User: How can a nanobody grip a site where exposed hydrophobic and aromatic side chains lie among charged ones? The target is a bacterial restriction endonuclease subunit S.

Target sequence: MVVPEGWEVVRLGDKAEIYRGGSPRPINLFLTTKSDGINWIKIGDVSPKSKFITSTQERIIPEGALYSRFVYQGDFILSNSMSFGRAYILKIDGCIHDGWLTIQKYNECFDTDFLYYTLHSKNILLQY

Starting nanobody: EVQLVESGGGLVQAGGSLRLSCVASGIIFEDDLMAWYRQPPGNERDWVATIIREYKFYADSVKGRFTVSRDNAKNTLYLQMNSLEPEDTATYYCWDKDNKIWGQGTLVTVSS

In silico complex, binder last:
């Protein structure tokens, strides 16, 4: 592995829990408008000007959590297809589709704001 | 070795109550997604309830009658079953999604 000059390699798997999202299939059968639905967190739910995700357009029925990854307020999510794209901090609980990665249980090793700026630093190559 | 062991099943009259326990050994499941399933005689295993940290979810057929909870100090998952109906007759299983393990089941029989 060749690391560009001025970059550092950080192993997150030793200091936090990292998981991929998952999608109930077919998703249309799991979507719901009921009040007991679980937030279904999609790329379209991000605010371009905020580091936070605060709401979702869609929800899924509770059984869908069995086929997905449940995430919590304070967790990080970032696009699975992004090479150091934007990370977001959750202000809601919910489930994430398989286009996301999540970083959980990091507070033993990282302050939240420190991790946020580290994930967005141009000089840090993250290993998952 | 990680194991889940259910207990608390038995014969109960309709309208009665039972409390099922699922004790985990070999792990601490504090943050794991834990679920209860049931398999009625001659039928497929059906989802009953899920607990994820403080969040609890229920199948429509048991909402208002069943309560899932856990005691992390005892490493134990519970299912409180009230207002039992004959249709609740089944073998009840606990499941740890994160470790991908099932318990062996405890039989609940509800007589009319």
């Amino acid at each position: 592995m060749v690391v560009p000059e001025g970059w550092e390699v950080v192993r997150l798997g030793d200091k936090a829990e990292i998981y991929r999202g998952g999608s109930p299939r077919p998703i249309n059968l799991f979507l719901t408008t009921k009040s007991d639905g679980i937030n279904w967190i999609k790329i379209g739910d991000v605010s371009p000007k905020s580091k936070f995700i605060t709401s979702t357009q869609e929800r899924i029925i509770p059984e869908g959590a069995l086929y997905s990854r449940f995430v919590y307020q304070g967790d990080f999510i970032l696009s699975n297809s992004m090479s150091f794209g934007r990370a977001y901090i959750l202000k809601i609980d919910g489930c994430i589709h398989d286009g996301w990665l999540t970083i959980q249980k990091y507070n033993e090793c990282f302050d939240t704001d420190f991790l946020y700026y580290t994930l967005h630093s141009k000089n840090i190559l993250l290993q998952y | 070795e990680v194991q889940l062991v259910e207990s608390g099943g038995g014969l109960v009259q309709a309208g009665g109550s039972l409390r099922l326990s699922c004790v985990a050994s070999g792990i601490i499941f504090e943050d794991d997604l834990m679920a209860w399933y049931r398999q009625p005689p001659g039928n497929e295993r059906d989802w009953v309830a899920t607990i994820i940290r403080e969040y609890k979810f229920y199948a429509d057929s048991v909402k208002g009658r069943f309560t899932v909870s856990r005691d992390n100090a005892k490493n134990t998952l519970y299912l409180q079953m009230n207002s039992l109906e004959p249709e609740d007759t089944a073998t009840y299983y606990c499941w740890d999604k994160d470790n991908k393990i099932w318990g062996q089941g405890t039989l609940v029989t509800v007589s009319s």

Reply: It has to cover the greasy groups while leaving polar ones a partner or access to water. Every structure and outcome here is a computed prediction, not a measurement. Numbering runs sequentially along each chain, not by an antibody scheme.

User: Does L33V improve affinity?

Reply: Yes, predicted affinity improves. In the binder's CDR1, Leu33 grazes target Ala65 and Leu66, while valine grazes only Leu66. Binder Thr50 now rests against Leu66, perhaps through a small repositioning. This mutant becomes the reference, the best design so far, on which new mutations are made.

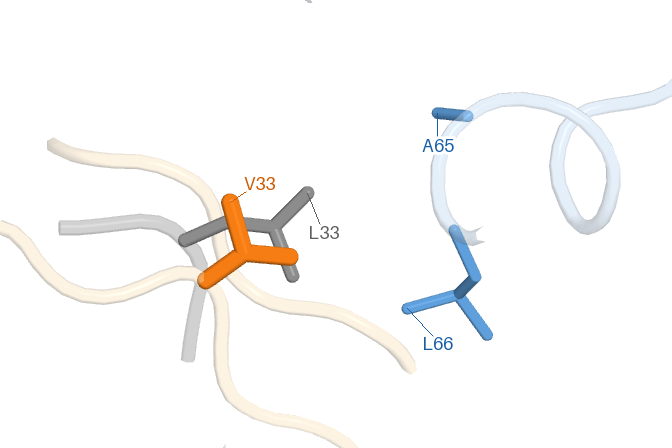
L33V, with the old side chain gray, the new one orange, and target Ala65 and Leu66 blue. Dashes in these pictures mark polar contacts in a single prediction; the text goes by what most predictions agree on, which may be fewer bonds.

User: Is I52T harmful or helpful?

Reply: Very harmful, by prediction. Ile52 in CDR2 lies against target Phe70 and Tyr72, and the mutant has no reliable bound arrangement. Smaller, more polar threonine may leave too little hydrophobic contact in this background.

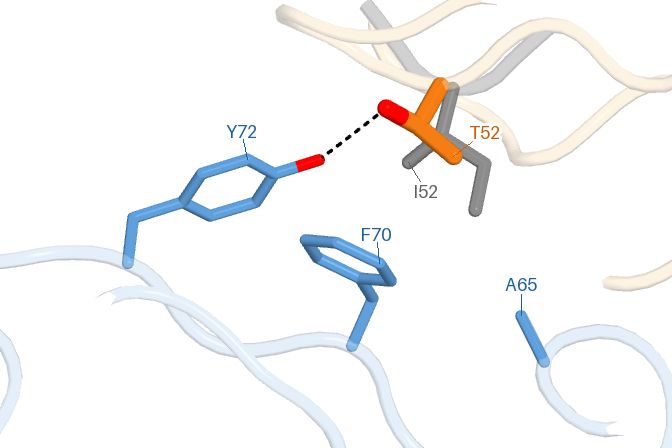
I52T beside target Ala65, Phe70 and Tyr72.

User: What is the effect of V33F with I52L?

Reply: Strongly negative for predicted binding, with no dependable complex. Phenylalanine may crowd target Leu66, or leucine's different branching may fit Phe70 and Tyr72 poorly; the two cannot be separated.

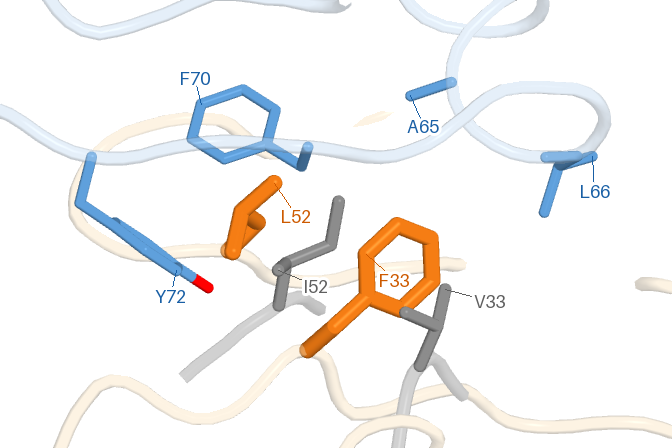
V33F and I52L near target Ala65, Leu66, Phe70 and Tyr72.

User: Do Y55F and K97Y improve affinity?

Reply: No, predicted affinity drops sharply, and placement becomes uncertain. Phenylalanine lacks the hydroxyl of CDR2's Tyr55, which hydrogen-bonds to target Asp93. In CDR3, the replaced Lys97 touches target Leu66 and bonds to the Ser68 backbone. Either change could be responsible.

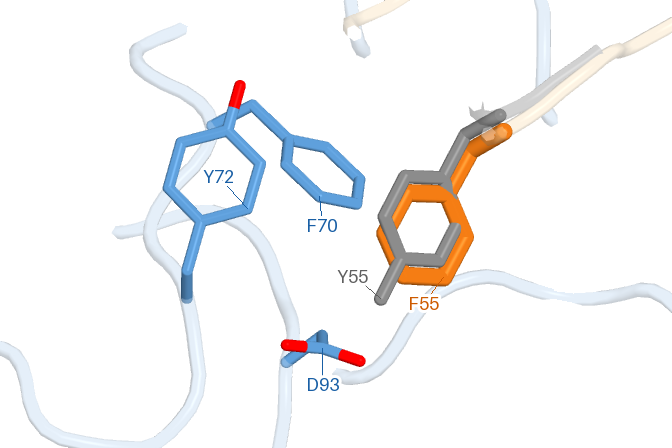
Y55F beside target Phe70, Tyr72 and Asp93.

User: Does D31Y harm or help the complex?

Reply: It harms the modelled complex greatly. Asp31 in CDR1 forms a salt bridge with target Lys105. Tyrosine instead meets target Tyr72 through packing and a backbone hydrogen bond, while binder Lys97 leaves target Leu66. The new contacts apparently cannot repay those losses.

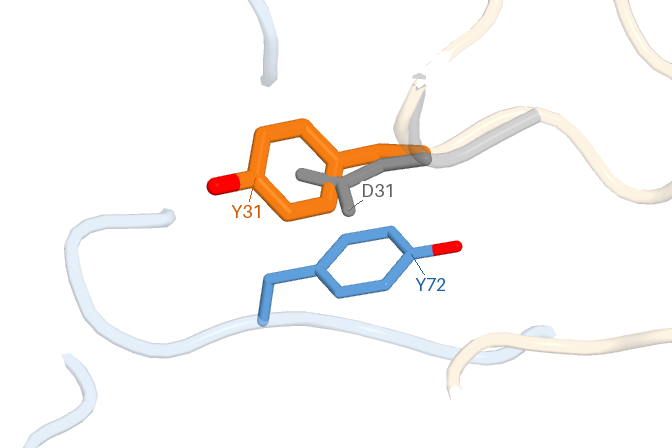
D31Y near target Tyr72, with the old binder laid onto the new pose.

User: How does R53D affect binding?

Reply: It is predicted to be roughly neutral, so the reference keeps Arg53. This CDR2 arginine leans on target Tyr72 but sits near positively charged Lys105. Aspartate removes that repulsion and trades the packing for a hydrogen bond to Tyr72, changes that may cancel.

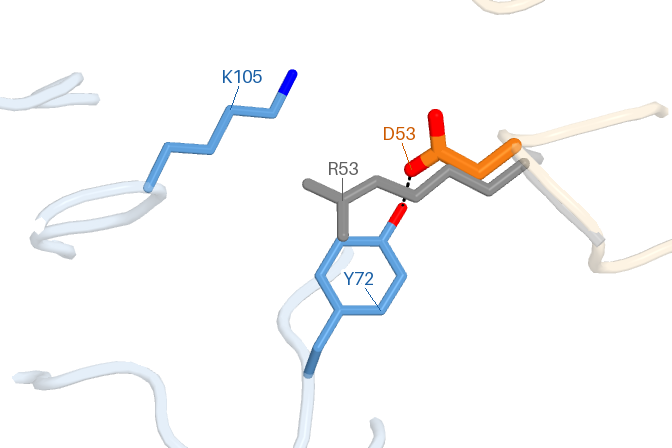
R53D with target Tyr72 and Lys105.

User: Does D31G with Y55L raise affinity?

Reply: No, expected affinity falls steeply, and no trustworthy pose emerges. Glycine cannot form the salt bridge to target Lys105. Leucine lacks both the ring that meets target Phe70 and Tyr72 and a hydroxyl for Asp93. Each mutation's share is unknown.

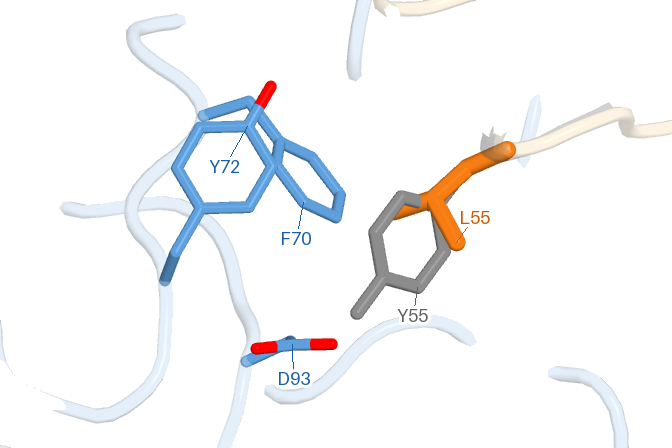
Y55L near target Phe70, Tyr72 and Asp93.

User: Are Y55Q and F57Y together harmful or helpful?

Reply: Harmful, in the prediction. Binder Gln55 keeps target Phe70 and the Asp93 hydrogen bond but loses packing against Tyr72 and Asp93. Nearby in CDR2, Tyr57 retains target Ile38 and Pro62 but loses Phe70. The hydrogen bond seems insufficient when aromatic packing thins.

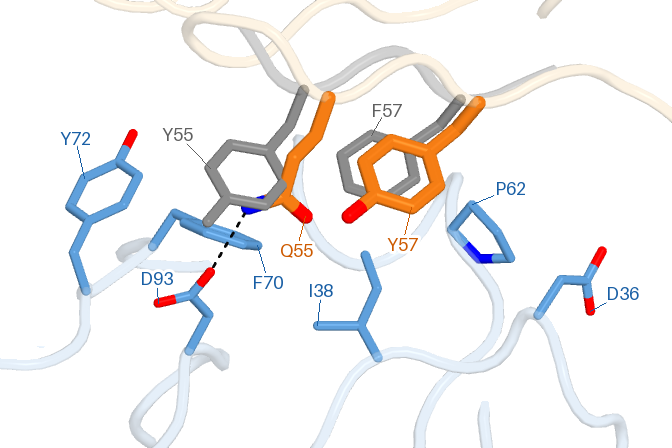
Y55Q and F57Y among target Ile38, Pro62, Phe70, Tyr72 and Asp93.

User: What does F57V do to binding?

Reply: The computed effect is strongly negative. Binder Phe57 spans target Ile38, Pro62 and Phe70, and valine is probably too short to bridge them. The mutant cannot be placed with confidence.

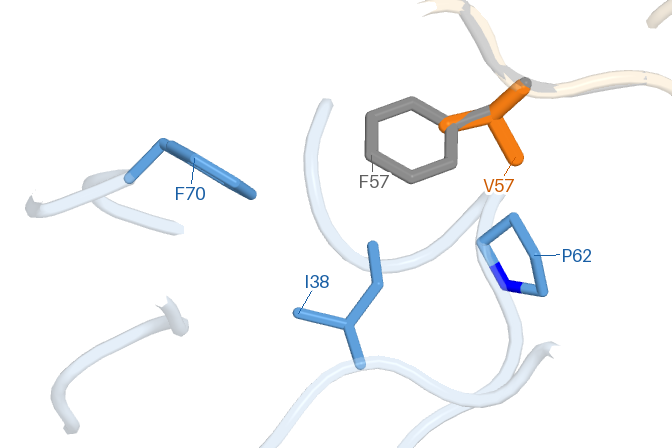
F57V laid onto the earlier design's pose, with target Ile38, Pro62 and Phe70.

User: Does Y55W improve affinity?

Reply: No, predicted affinity drops. Tryptophan still contacts target Phe70, Tyr72 and Asp93, but the hydrogen bond to Asp93 disappears, suggesting that a larger ring cannot reproduce tyrosine's combination of packing and bonding.

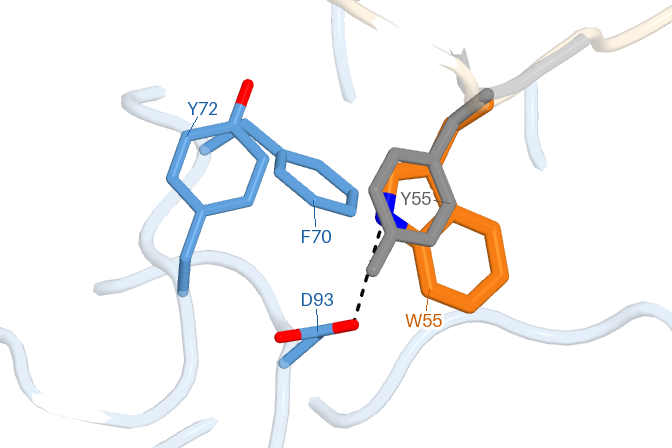
Y55W beside target Phe70, Tyr72 and Asp93.

User: Is V33N with I52L harmful or helpful?

Reply: Very harmful, as modelled, leaving no credible pose. Asparagine puts a polar amide near target Leu66, and leucine reshapes the side chain facing Phe70 and Tyr72. Both mutants carrying I52L fare badly, which casts suspicion on it without isolating it.

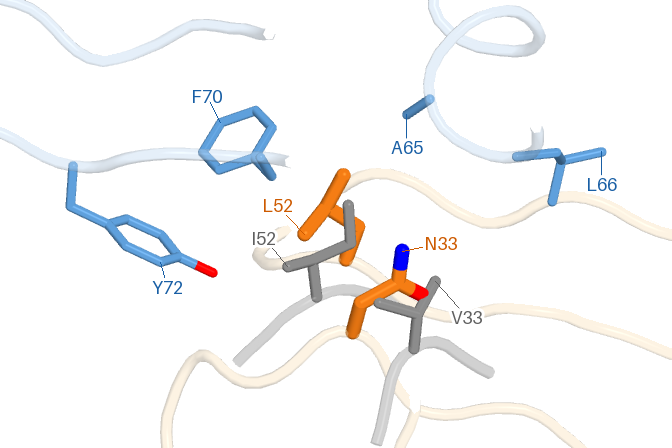
V33N and I52L near target Ala65, Leu66, Phe70 and Tyr72.

User: What is the effect of T50W with F57Y?

Reply: Strongly negative for predicted binding. In CDR2, Thr50 touches only target Leu66; tryptophan adds Ile38, Ala65, Phe70 and a hydrogen bond to the Pro62 backbone. Binder Trp95 also gains target Leu66, while binder Tyr57 again loses target Phe70. These contacts do not readily explain so large a drop, and neither mutation is isolated.

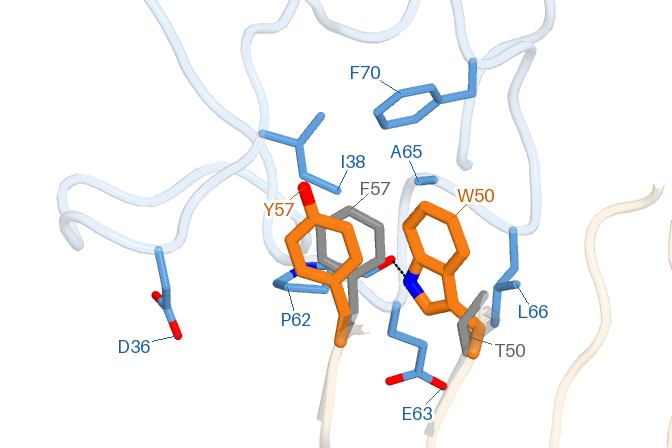
T50W and F57Y among target Ile38, Pro62, Ala65, Leu66 and Phe70.

User: Do T50F and I52T improve affinity?

Reply: Yes, predicted affinity improves, and this mutant becomes the reference. Binder Phe50 reaches beyond target Leu66 to Pro62 and Phe70. Binder Thr52 keeps target Phe70 and now hydrogen-bonds to Tyr72, against which binder Glu54 also settles. There are costs: binder Tyr55 leaves target Phe70, binder Lys63 loses its salt bridge to target Asp36, and binder Asp46 nears like-charged target Glu63.

Since I52T alone fares badly, T50F makes the difference between those mutants. Its ring plausibly supplies the hydrophobic contact that threonine gives up.

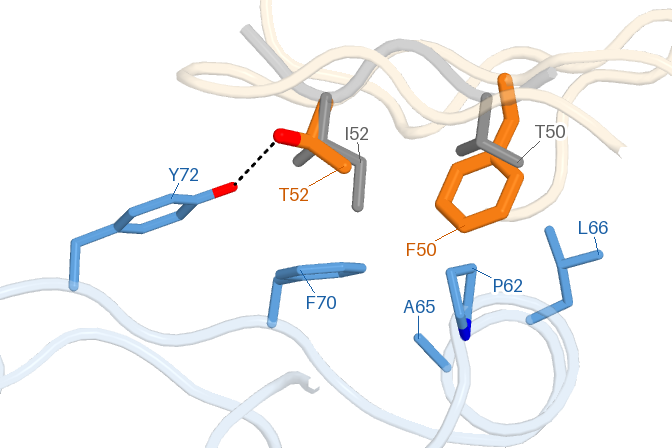
T50F and I52T with target Pro62, Leu66, Phe70 and Tyr72.

User: Does F50L harm or help?

Reply: It harms predicted binding. Leucine keeps target Leu66 but loses Pro62 and Phe70, suggesting that the ring's reach matters. Binder Tyr55 regains target Phe70, but binder Glu54 approaches the negative charge of target Asp93.

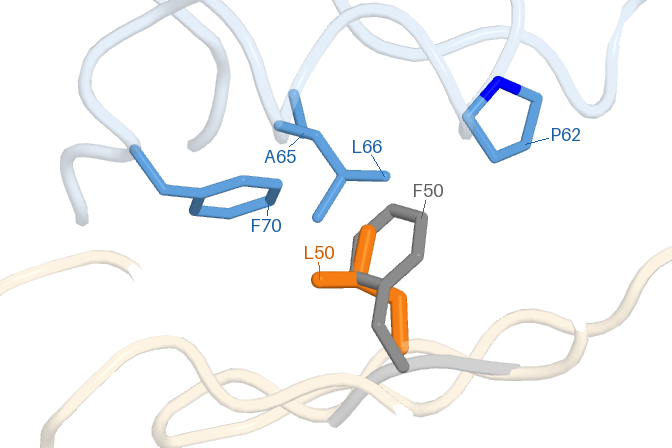
F50L beside target Pro62, Ala65, Leu66 and Phe70.

User: What is the effect of Y55W on this reference?

Reply: Negative, by prediction. Here tryptophan keeps the hydrogen bond to target Asp93 but loses packing against Tyr72 and Asp93, and binder Thr52 loses its bond to target Tyr72. Again the bulkier ring seems unable to do both of tyrosine's jobs.

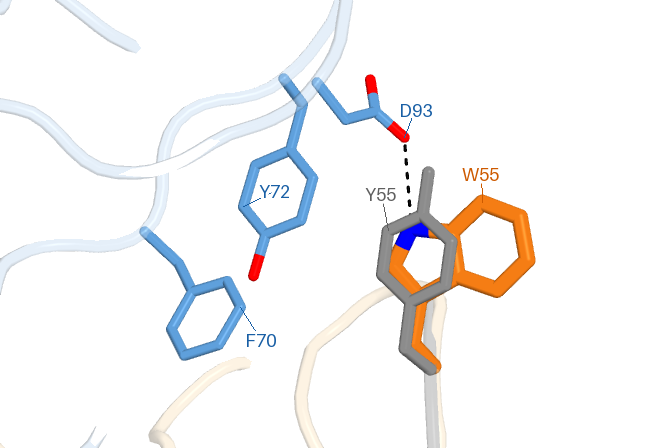
Y55W with target Phe70, Tyr72 and Asp93.

User: Does V33L with E54I raise affinity?

Reply: Yes, computed affinity improves, making this the reference. Binder Leu33 returns, lightly brushing target Ala65 and Leu66. In CDR2, Ile54 rests on target Tyr72 as glutamate does, but carries no charge, which may suit a position near target Asp93. Binder Phe50 exchanges target Phe70 for Ala65, and binder Tyr55 recovers Phe70. Neither mutation can be credited alone.

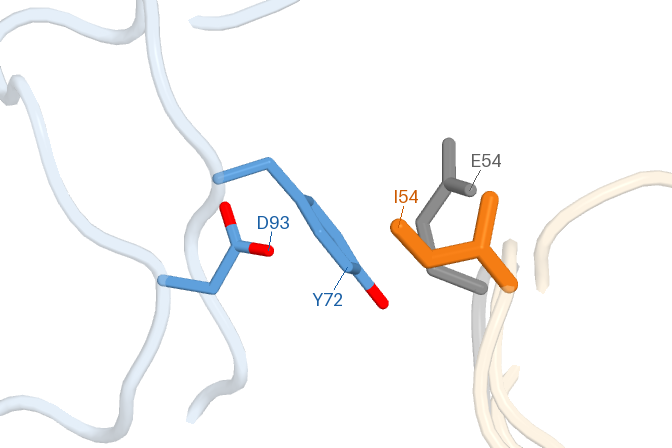
E54I near target Tyr72 and Asp93.

User: Which design is best overall?

Reply: That last mutant, which is predicted to bind far better than the start, with a confidently modelled interface. It carries T50F, I52T and E54I, all in CDR2; position 33 is leucine again.

Final sequence: EVQLVESGGGLVQAGGSLRLSCVASGIIFEDDLMAWYRQPPGNERDWVAFITRIYKFYADSVKGRFTVSRDNAKNTLYLQMNSLEPEDTATYYCWDKDNKIWGQGTLVTVSS

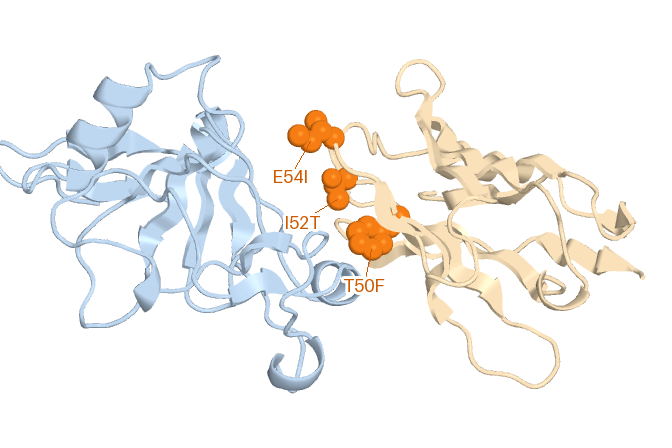
The whole final complex, target pale blue and binder pale orange, with side chains that differ from the start as orange spheres.

User: What does this target want from a binder?

Reply: The predictions favor an aromatic CDR2 over the hydrophobic patch: Phe50 against target Pro62, Ala65 and Leu66, and Phe57 across target Ile38, Pro62 and Phe70. Binder position 55 prefers tyrosine, which covers target Phe70 and Tyr72 while bonding to Asp93. Facing target Tyr72, threonine suits position 52 when Phe50 accompanies it, isoleucine is accommodated at 54, and 53 accepts arginine or aspartate.

Around that patch, the best model pairs binder Asp31, Lys63 and Asp98 with target Lys105, Asp36 and Arg69, respectively, though only Asp31 is probed by mutation. The predictions argue against losing that aspartate, shrinking Phe50 or Phe57, or replacing Tyr55. Combinations containing I52L or F57Y also fare poorly, even where they add contacts.